Reshaping a helical minibinder against a lipocalin-like protein

The surface this binder covers is a patch of beta strands and neighboring loops on a lipocalin-like domain-containing protein from Bacteroidaceae. It mixes aromatic rings and methionines with serines, asparagines and charged side chains. The helical minibinder meets it mainly through its second helix, the following loop and its third helix.

Target sequence: MVKFIFRIMMCVSLLAMTTACSEDEETPVVYQEVNYATMNGTWMLTEFNGAPLQEGQYVYITFNRKEHTFEMYENMGSMYSHKSTGSFEIEEDEDLGYILTGEYDYSHNPLKEYIVSEMTDETMKWTVKDNAEDVSVYTRCAEIPEDILNGSRSLK

Starting binder: SEELKELRKEARDQMIEATRKFGERTNGEIDVEKLDQFMHEFGLSINSNSPLYFIFGQLYDEFFEKYGDEIAKMSSAEEVVELIKKVFA

In silico complex, binder last:
């Protein structure tokens, strides 16, 4: 009894692997269009230059699809946490795909131009347009930690 | 090392550029907190897979931490530029 059941289960598993893909296992990842709606919400940096962040480092960004604005909390370029705000745009380039651009509110400095690709409900990849080695992965998160929100430097 | 010295010189030059751009946008008036934020946002444009990105942040943090009171007494961006040149010669 057990011996026949085991043989049948092995045959079914082999046939499933050889004749048809499980939709869950073989369904290609479908990437989303990058636009103001799919960018909207809060994201955290989870990979920086192909590696995890160093201990204590963070970037959190909230995009607002209606205002075309962002708020960013990060300590990557300074030992102190900073809050930065600004505007963003999503442009489509015939050769590169979707380009994230923008400008910081205070300084009016432009953001780096990022190619945004591989977008899903949970993650997106940013590649600096003029530096293909500068690659980051952002992951959706529900909220920014309260100690980061309250501890960041910002201008009124 | 020689590489670190060169990177710090480049970071200093970037701090000078940021300070001059700040001066152009603020008619040369100095506010230490505003300059700090401006310099931070300027540094975010540096290629982040370069050691310069982190060296720039370290350098301006040291600058404001050590010289913030002196900068607050200054009346022009060019005075700040001269201090940067002196301190990070």
């Amino acid at each position: 009894m057990v011996k026949f059941i085991f043989r049948i289960m092995m045959c079914v598993s082999l046939l499933a692997m050889t004749t048809a893909c499980s939709e869950d296992e073989e369904t290609p990842v479908v990437y989303q269009e990058v636009n103001y709606a799919t960018m909207n919400g809060t994201w955290m940096l989870t990979e920086f230059n192909g590696a995890p962040l160093q201990e204590g480092q963070y970037v959190y960004i909230t995009f607002n699809r209606k205002e075309h604005t962002f708020e960013m909390y990060e300590n990557m370029g300074s030992m102190y946490s900073h809050k930065s705000t600004g505007s963003f745009e999503i442009e489509e380039d015939e050769d590169l795909g979707y380009i994230l651009t923008g400008e910081y509110d205070y300084s009016h400095n432009p953001l780096k131009e990022y190619i945004v690709s591989e977008m899903t409900d949970e993650t997106m990849k940013w590649t600096v347009k003029d530096n293909a080695e500068d690659v980051s992965v952002y992951t959706r998160c529900a909220e920014i930690p309260e100690d980061i929100l309250n501890g960041s430097r910002s201008l009124k | 090392s020689e590489e670190l010295k060169e990177l710090r010189k480049e970071a200093r030059d970037q701090m000078i550029e940021a300070t001059r751009k700040f001066g152009e946008r603020t008619n040369g008036e100095i506010d230490v907190e505003k300059l700090d934020q401006f310099m931070h946002e300027f540094g975010l444009s540096i290629n982040s897979n370069s050691p310069l990105y982190f060296i720039f942040g370290q350098l301006y943090d040291e600058f404001f931490e050590k010289y913030g009171d002196e900068i607050a007494k200054m009346s022009s961006a060019e005075e700040v530029v001269e201090l940067i040149k002196k301190v990070f010669a």

All structures and outcomes here come from computed predictions of the interface, not from measured affinities. Each variant is built on the working design, the best so far, and compared with it. Swaps always refer to the binder.

The first variant combines L35E and Q37E. L35 only grazes the target's Y106, while Q37 hydrogen bonds to the target's S84 and K83 backbone and rests against Y106 and L155. The pair is predicted to diminish binding sharply, and no reliable bound arrangement emerges. Glutamate lacks glutamine's hydrogen bond donor, and new charges beside nonpolar groups may be costly, but either swap could be responsible.

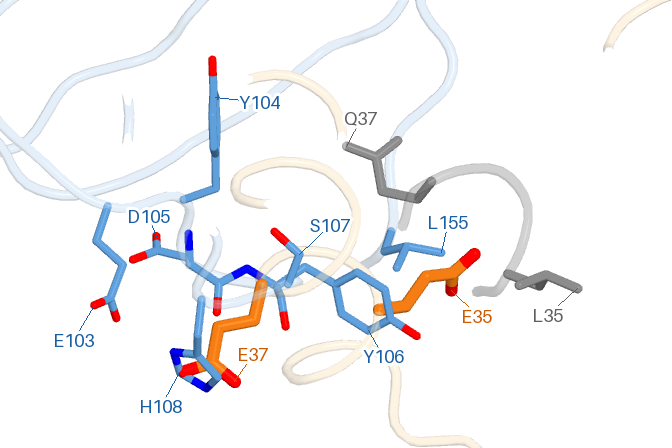
L35E and Q37E, overlaid on the earlier pose near the target's Y104, Y106, S107 and L155, with old side chains gray, new ones orange and target residues blue. Here and below, any dashes link polar atoms that lie close in one sampled model; the text follows the consensus of the predictions, so the two can differ.

N49S shortens a binder loop residue that hydrogen bonds to the target's N131. The modelled interaction is essentially unchanged, and the swap is not kept. Serine makes the same bond, suggesting that either small polar side chain serves here.

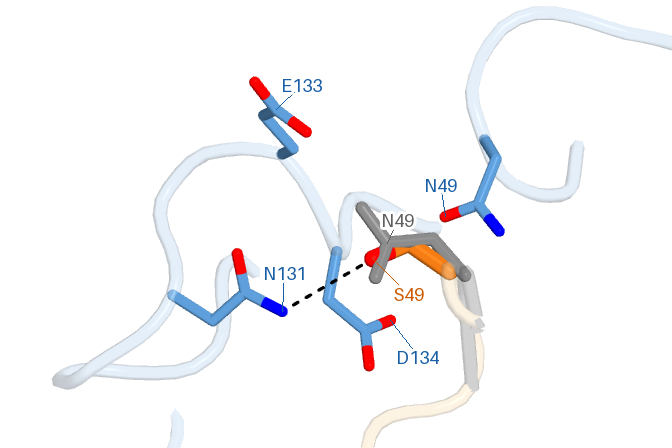
N49S beside the target's N49, N131, E133 and D134.

E41N alters helix 2, where E41 lies against the target's Y104 and S107 and hydrogen bonds to both the side chain and backbone of S107. Affinity is expected to fall steeply. The complex can no longer be modelled with confidence, perhaps because the shorter, neutral asparagine cannot reproduce that hold in these surroundings.

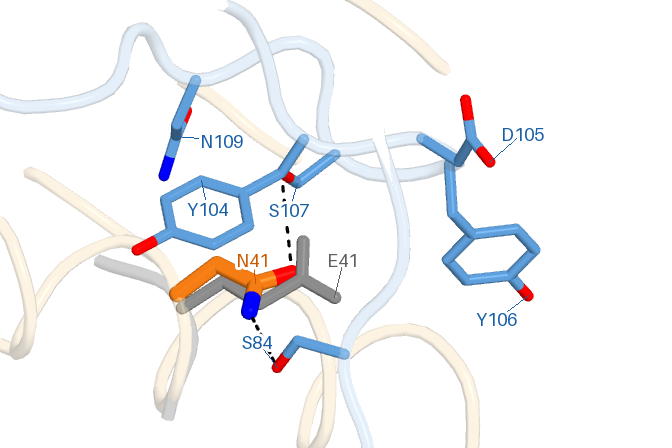
E41N with the target's S84, Y104, S107 and N109.

The next variant pairs E41N with F38G, removing a ring that sits against the target's Y106 and S107. This combination is predicted to boost binding and becomes the working design. The backbone of G38 hydrogen bonds to the target's N109, while N41 bonds to S84 and S107 and contacts Y104 and N109. Binder R25 and K34 give up hydrogen bonds to S107 and Y106. Since E41N alone fares badly, the glycine changes its effect, probably by letting the helix settle differently against this target loop. F38G is not tested alone.

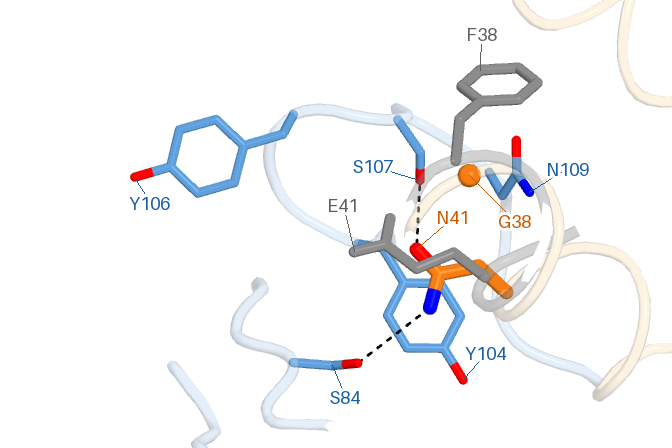
F38G and E41N among the target's S84, Y104, Y106, S107 and N109.

On helix 3, D61N replaces an aspartate that hydrogen bonds to the target's S78 and M79 backbone and leans on Y80. The modelled interaction gets much weaker, with no dependable pose. Because the two side chains are almost the same size, the likely cause is the loss of a charged carboxylate, a strong acceptor for hydroxyl and backbone NH groups.

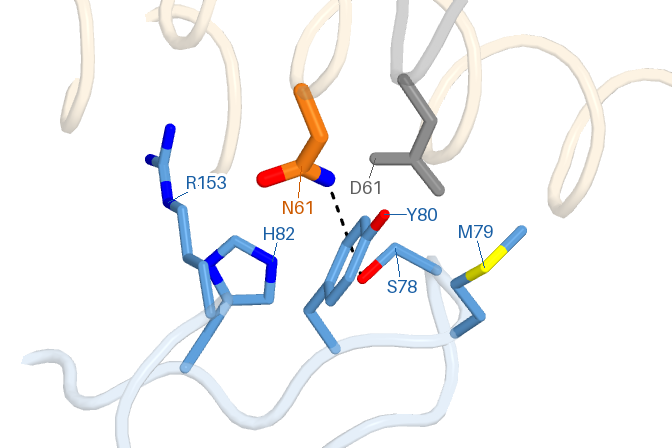
D61N near the target's S78, M79, Y80, H82 and R153.

F54Y and F56Y each add a hydroxyl to a ring on helix 3. F54 rests on the target's G77, and F56 has no lasting target contact. Together they are expected to enhance affinity greatly, and both enter the working design. Y54 brushes the target's F48, Q54 and Q57, Y56 still has no steady partner, and binder L44 gains contact with M76. A hydroxyl may suit the nearby glutamines, but such light contacts do not explain so large a gain, and neither swap can take sole credit.

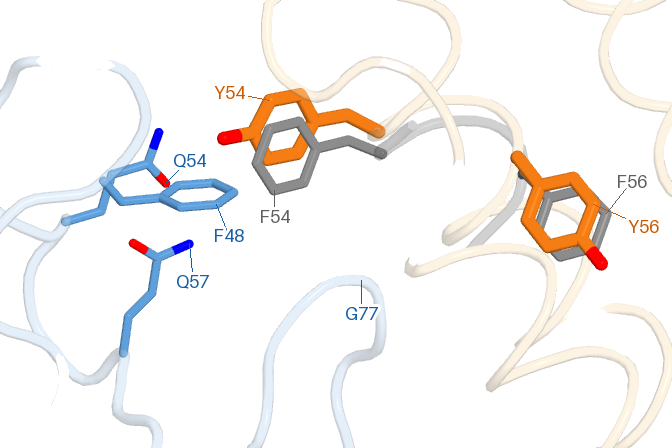
F54Y and F56Y with the target's F48, Q54, Q57 and G77.

K34E and P51K come next. K34 lies against the target's Y106, while P51, at the start of helix 3, has no steady contact. Predicted binding drops heavily, and the binder's placement becomes uncertain. Glutamate may suit the tyrosine ring less well than lysine's long chain, or losing proline may loosen the adjoining binder loop.

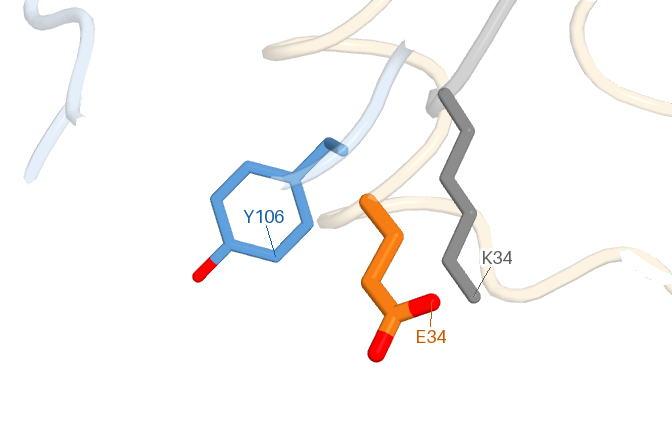
K34E beside the target's Y106.

S50M enlarges a loop residue that makes no persistent target contact. It is expected to reduce affinity substantially. The methionine reaches the target's F48, but binder I46 and N47 lose their hydrogen bonds to K112 and N131, and L44 exchanges M76 for Y104. The added bulk seems to displace the loop, costing more than the new contact provides.

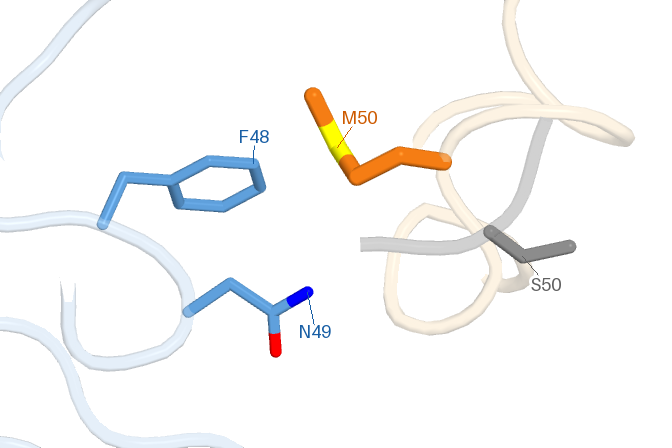
S50M near the target's F48 and N49, with the old binder overlaid on the new pose.

Another variant joins R25K and G38F. R25, on helix 1, lies against the target's H108 and N109 and hydrogen bonds to N109, as does the G38 backbone. The modelled interaction weakens greatly. K25 only skims S107 and H108, and F38 presses against S107 and N109, leaving neither position bonded to N109. That loss is a plausible cause, though the swaps are not separated.

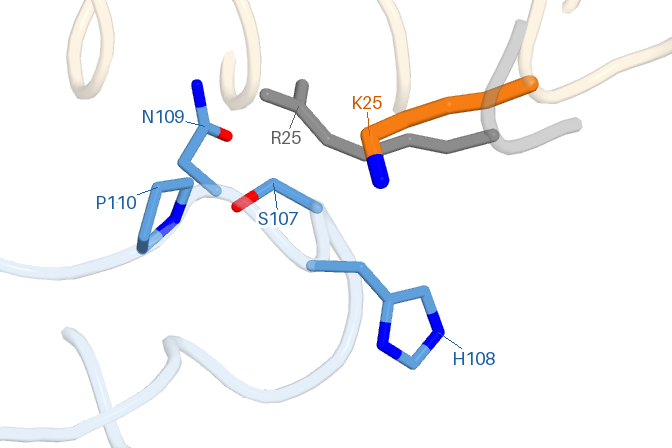
R25K by the target's S107, H108, N109 and P110.

E33M and D69S remove negative charges from helices 2 and 3. E33 touches the target's L155, and D69 has no regular partner on the target. They are predicted to diminish binding severely, leaving no trustworthy pose. The contacts do not explain this, since methionine would ordinarily suit a leucine neighbor.

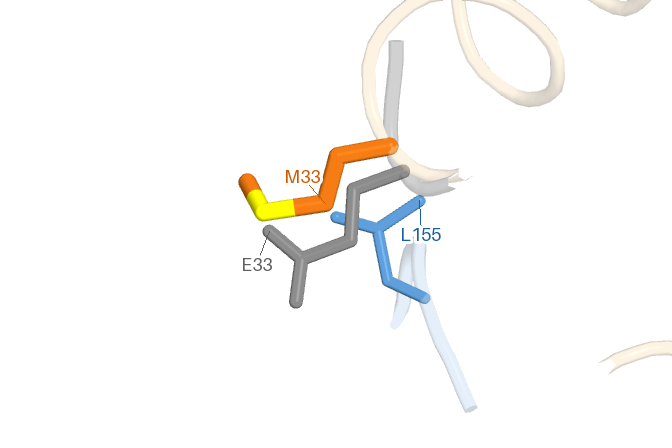
E33M, overlaid on the earlier pose beside the target's L155.

R25K is then combined with D69E, again changing the arginine that contacts the target's H108 and N109, along with an aspartate that has no steady contact. The pair is expected to reduce affinity. Neither new residue engages the target consistently, although binder F22, E33 and Q37 pick up contacts with N109, Y106 and S107. Lysine probably cannot replace arginine's flat, hydrogen-bonding tip, but an effect of D69E cannot be excluded.

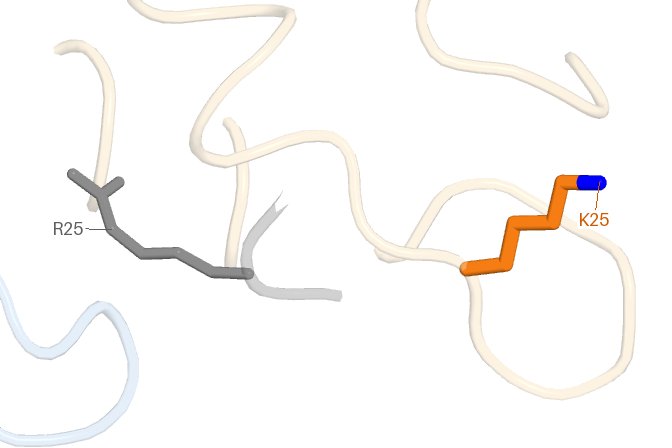
R25K, with the old binder overlaid on the new pose and no target residue close enough to draw.

Y53H shrinks a ring that rests on the target's F48 and G77. The modelled interaction gets weaker. Histidine hydrogen bonds to the target's M76 backbone, but the earlier ring contacts disappear, as do bonds from binder I46 to K112 and S48 to D134. The larger tyrosine appears to help seat the neighboring binder loop.

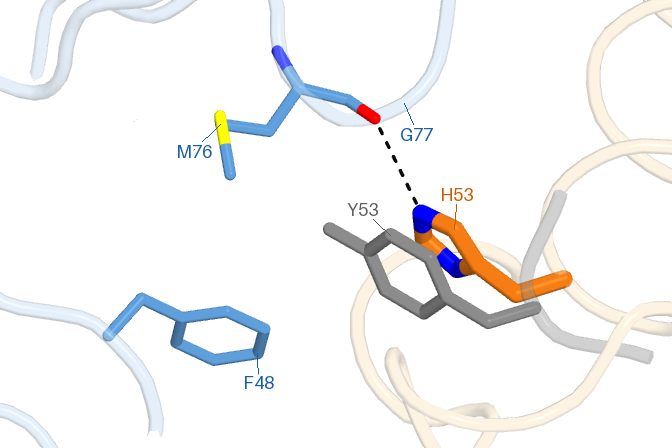
Y53H with the target's F48, M76 and G77.

G57N adds a side chain where the binder just grazes the target's G77. This is predicted to diminish binding. N57 settles against G77, while binder Y53 loses that contact and L44 loses M76. The helix probably needs to pass close to this target loop, leaving little room for asparagine.

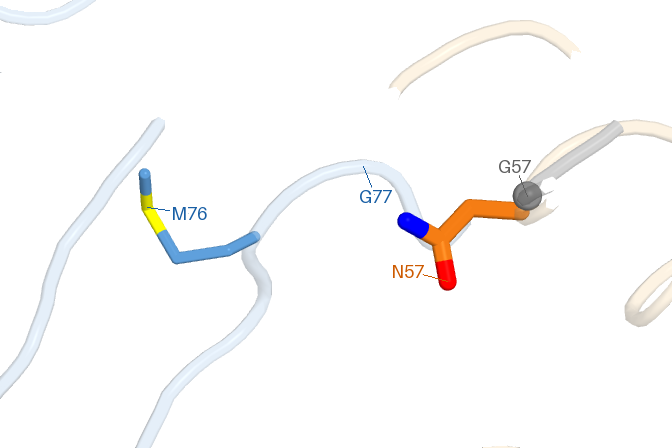
G57N next to the target's M76 and G77.

G38F and Y54F restore starting residues. The G38 backbone bonds to the target's N109, and Y54 lightly touches F48, Q54 and Q57. Expected affinity falls a long way. F38 lies against S107 and N109 without the backbone bond, binder R25 loses hold of N109, and F54 only brushes Q57. As with the earlier G38F variant, the ring may disrupt bonding to N109, though the missing hydroxyl could also matter.

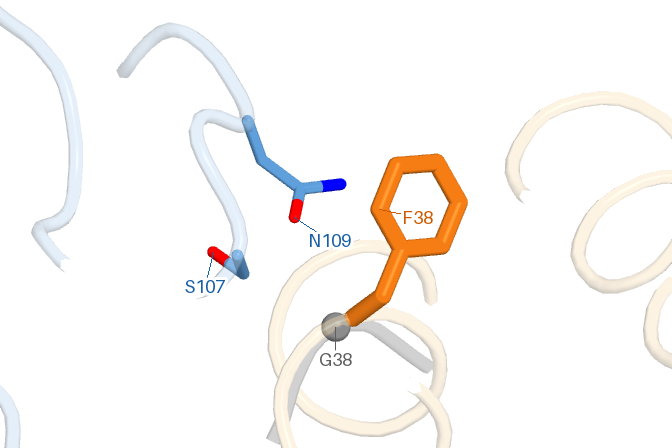
G38F against the target's S107 and N109.

N41E and Y56F also restore starting residues. N41 contacts the target's Y104 and N109 and bonds to S107, whereas Y56 has no stable target contact. The modelled interaction becomes far weaker. E41 recovers its original bonds to S107 and F56 stays unengaged, but binder R25 again loses N109. Glutamate may suit the starting arrangement better than the one built around G38, or Y56 may contribute indirectly.

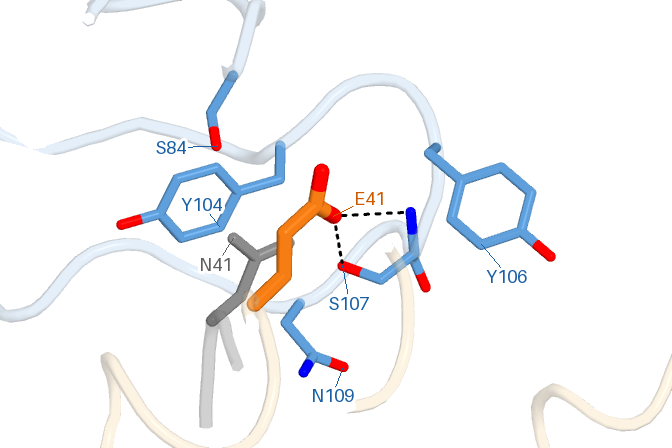
N41E among the target's S84, Y104, Y106, S107 and N109.

Y60E puts an acid on helix 3 in place of a ring that lies against the target's H82. The swap is predicted to boost binding and joins the working design. E60 forms a salt bridge with the target's R153, binder D61 gains one too, and D36 now rests against that arginine. Surrounding the positive charge with carboxylates apparently outweighs the losses, which include the bond from N41 to S107.

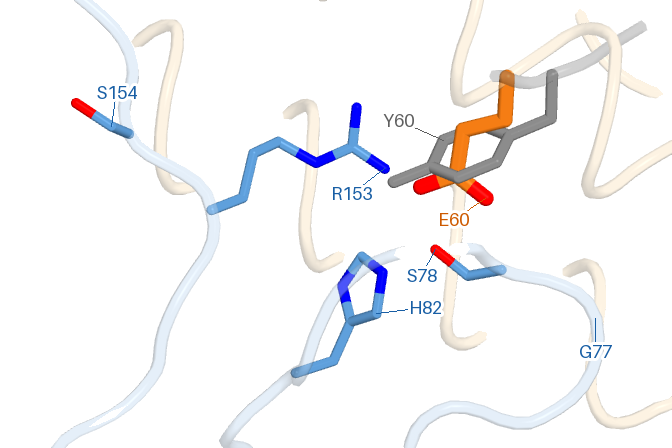
Y60E near the target's S78, H82, R153 and S154.

The best design overall carries F38G, E41N, F54Y, F56Y and Y60E. Its interface is modelled with confidence, and it is predicted to bind far more strongly than the starting binder.

Final binder: SEELKELRKEARDQMIEATRKFGERTNGEIDVEKLDQGMHNFGLSINSNSPLYYIYGQLEDEFFEKYGDEIAKMSSAEEVVELIKKVFA

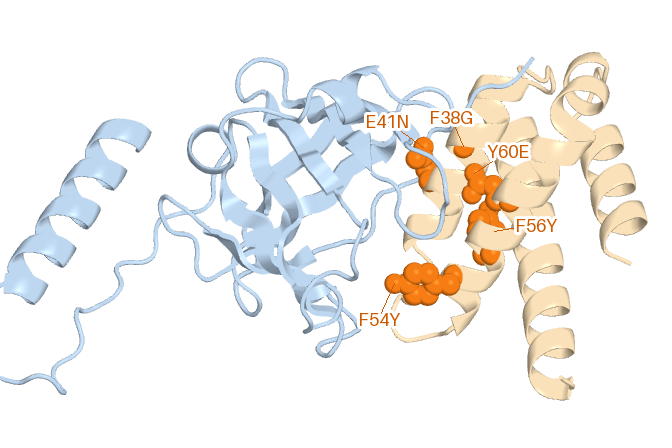
The whole final complex, with the target pale blue, the binder pale orange and side chains that differ from the start as orange spheres.

The predictions favor acids around the target's R153, supplied by binder D36, E60 and D61, with D61 also holding the target loop from S78 to Y80. Near the target's Y104 and N109, they favor glycine at binder position 38 together with asparagine at 41, supported by arginine at 25. Beside the target's F48 and G77, they favor tyrosine at binder position 53 and glycine at 57. Tyrosines at 54 and 56 are favored as a pair, with Y54 bonding to the target's Q57 in the final model. The binder loop from 46 to 49 supplies hydrogen bonds to the target's K112, N131 and D134, and accepts either asparagine or serine at 49.

In these models, the changes to avoid are added bulk at binder positions 50 and 57, a neutral amide at 61, histidine at 53, and N41 alongside F38. The paired changes involving positions 33, 34, 35 and 37 also fare poorly, though their individual effects are unresolved. New contacts tend to be favored on this surface only when the surrounding loops stay well seated.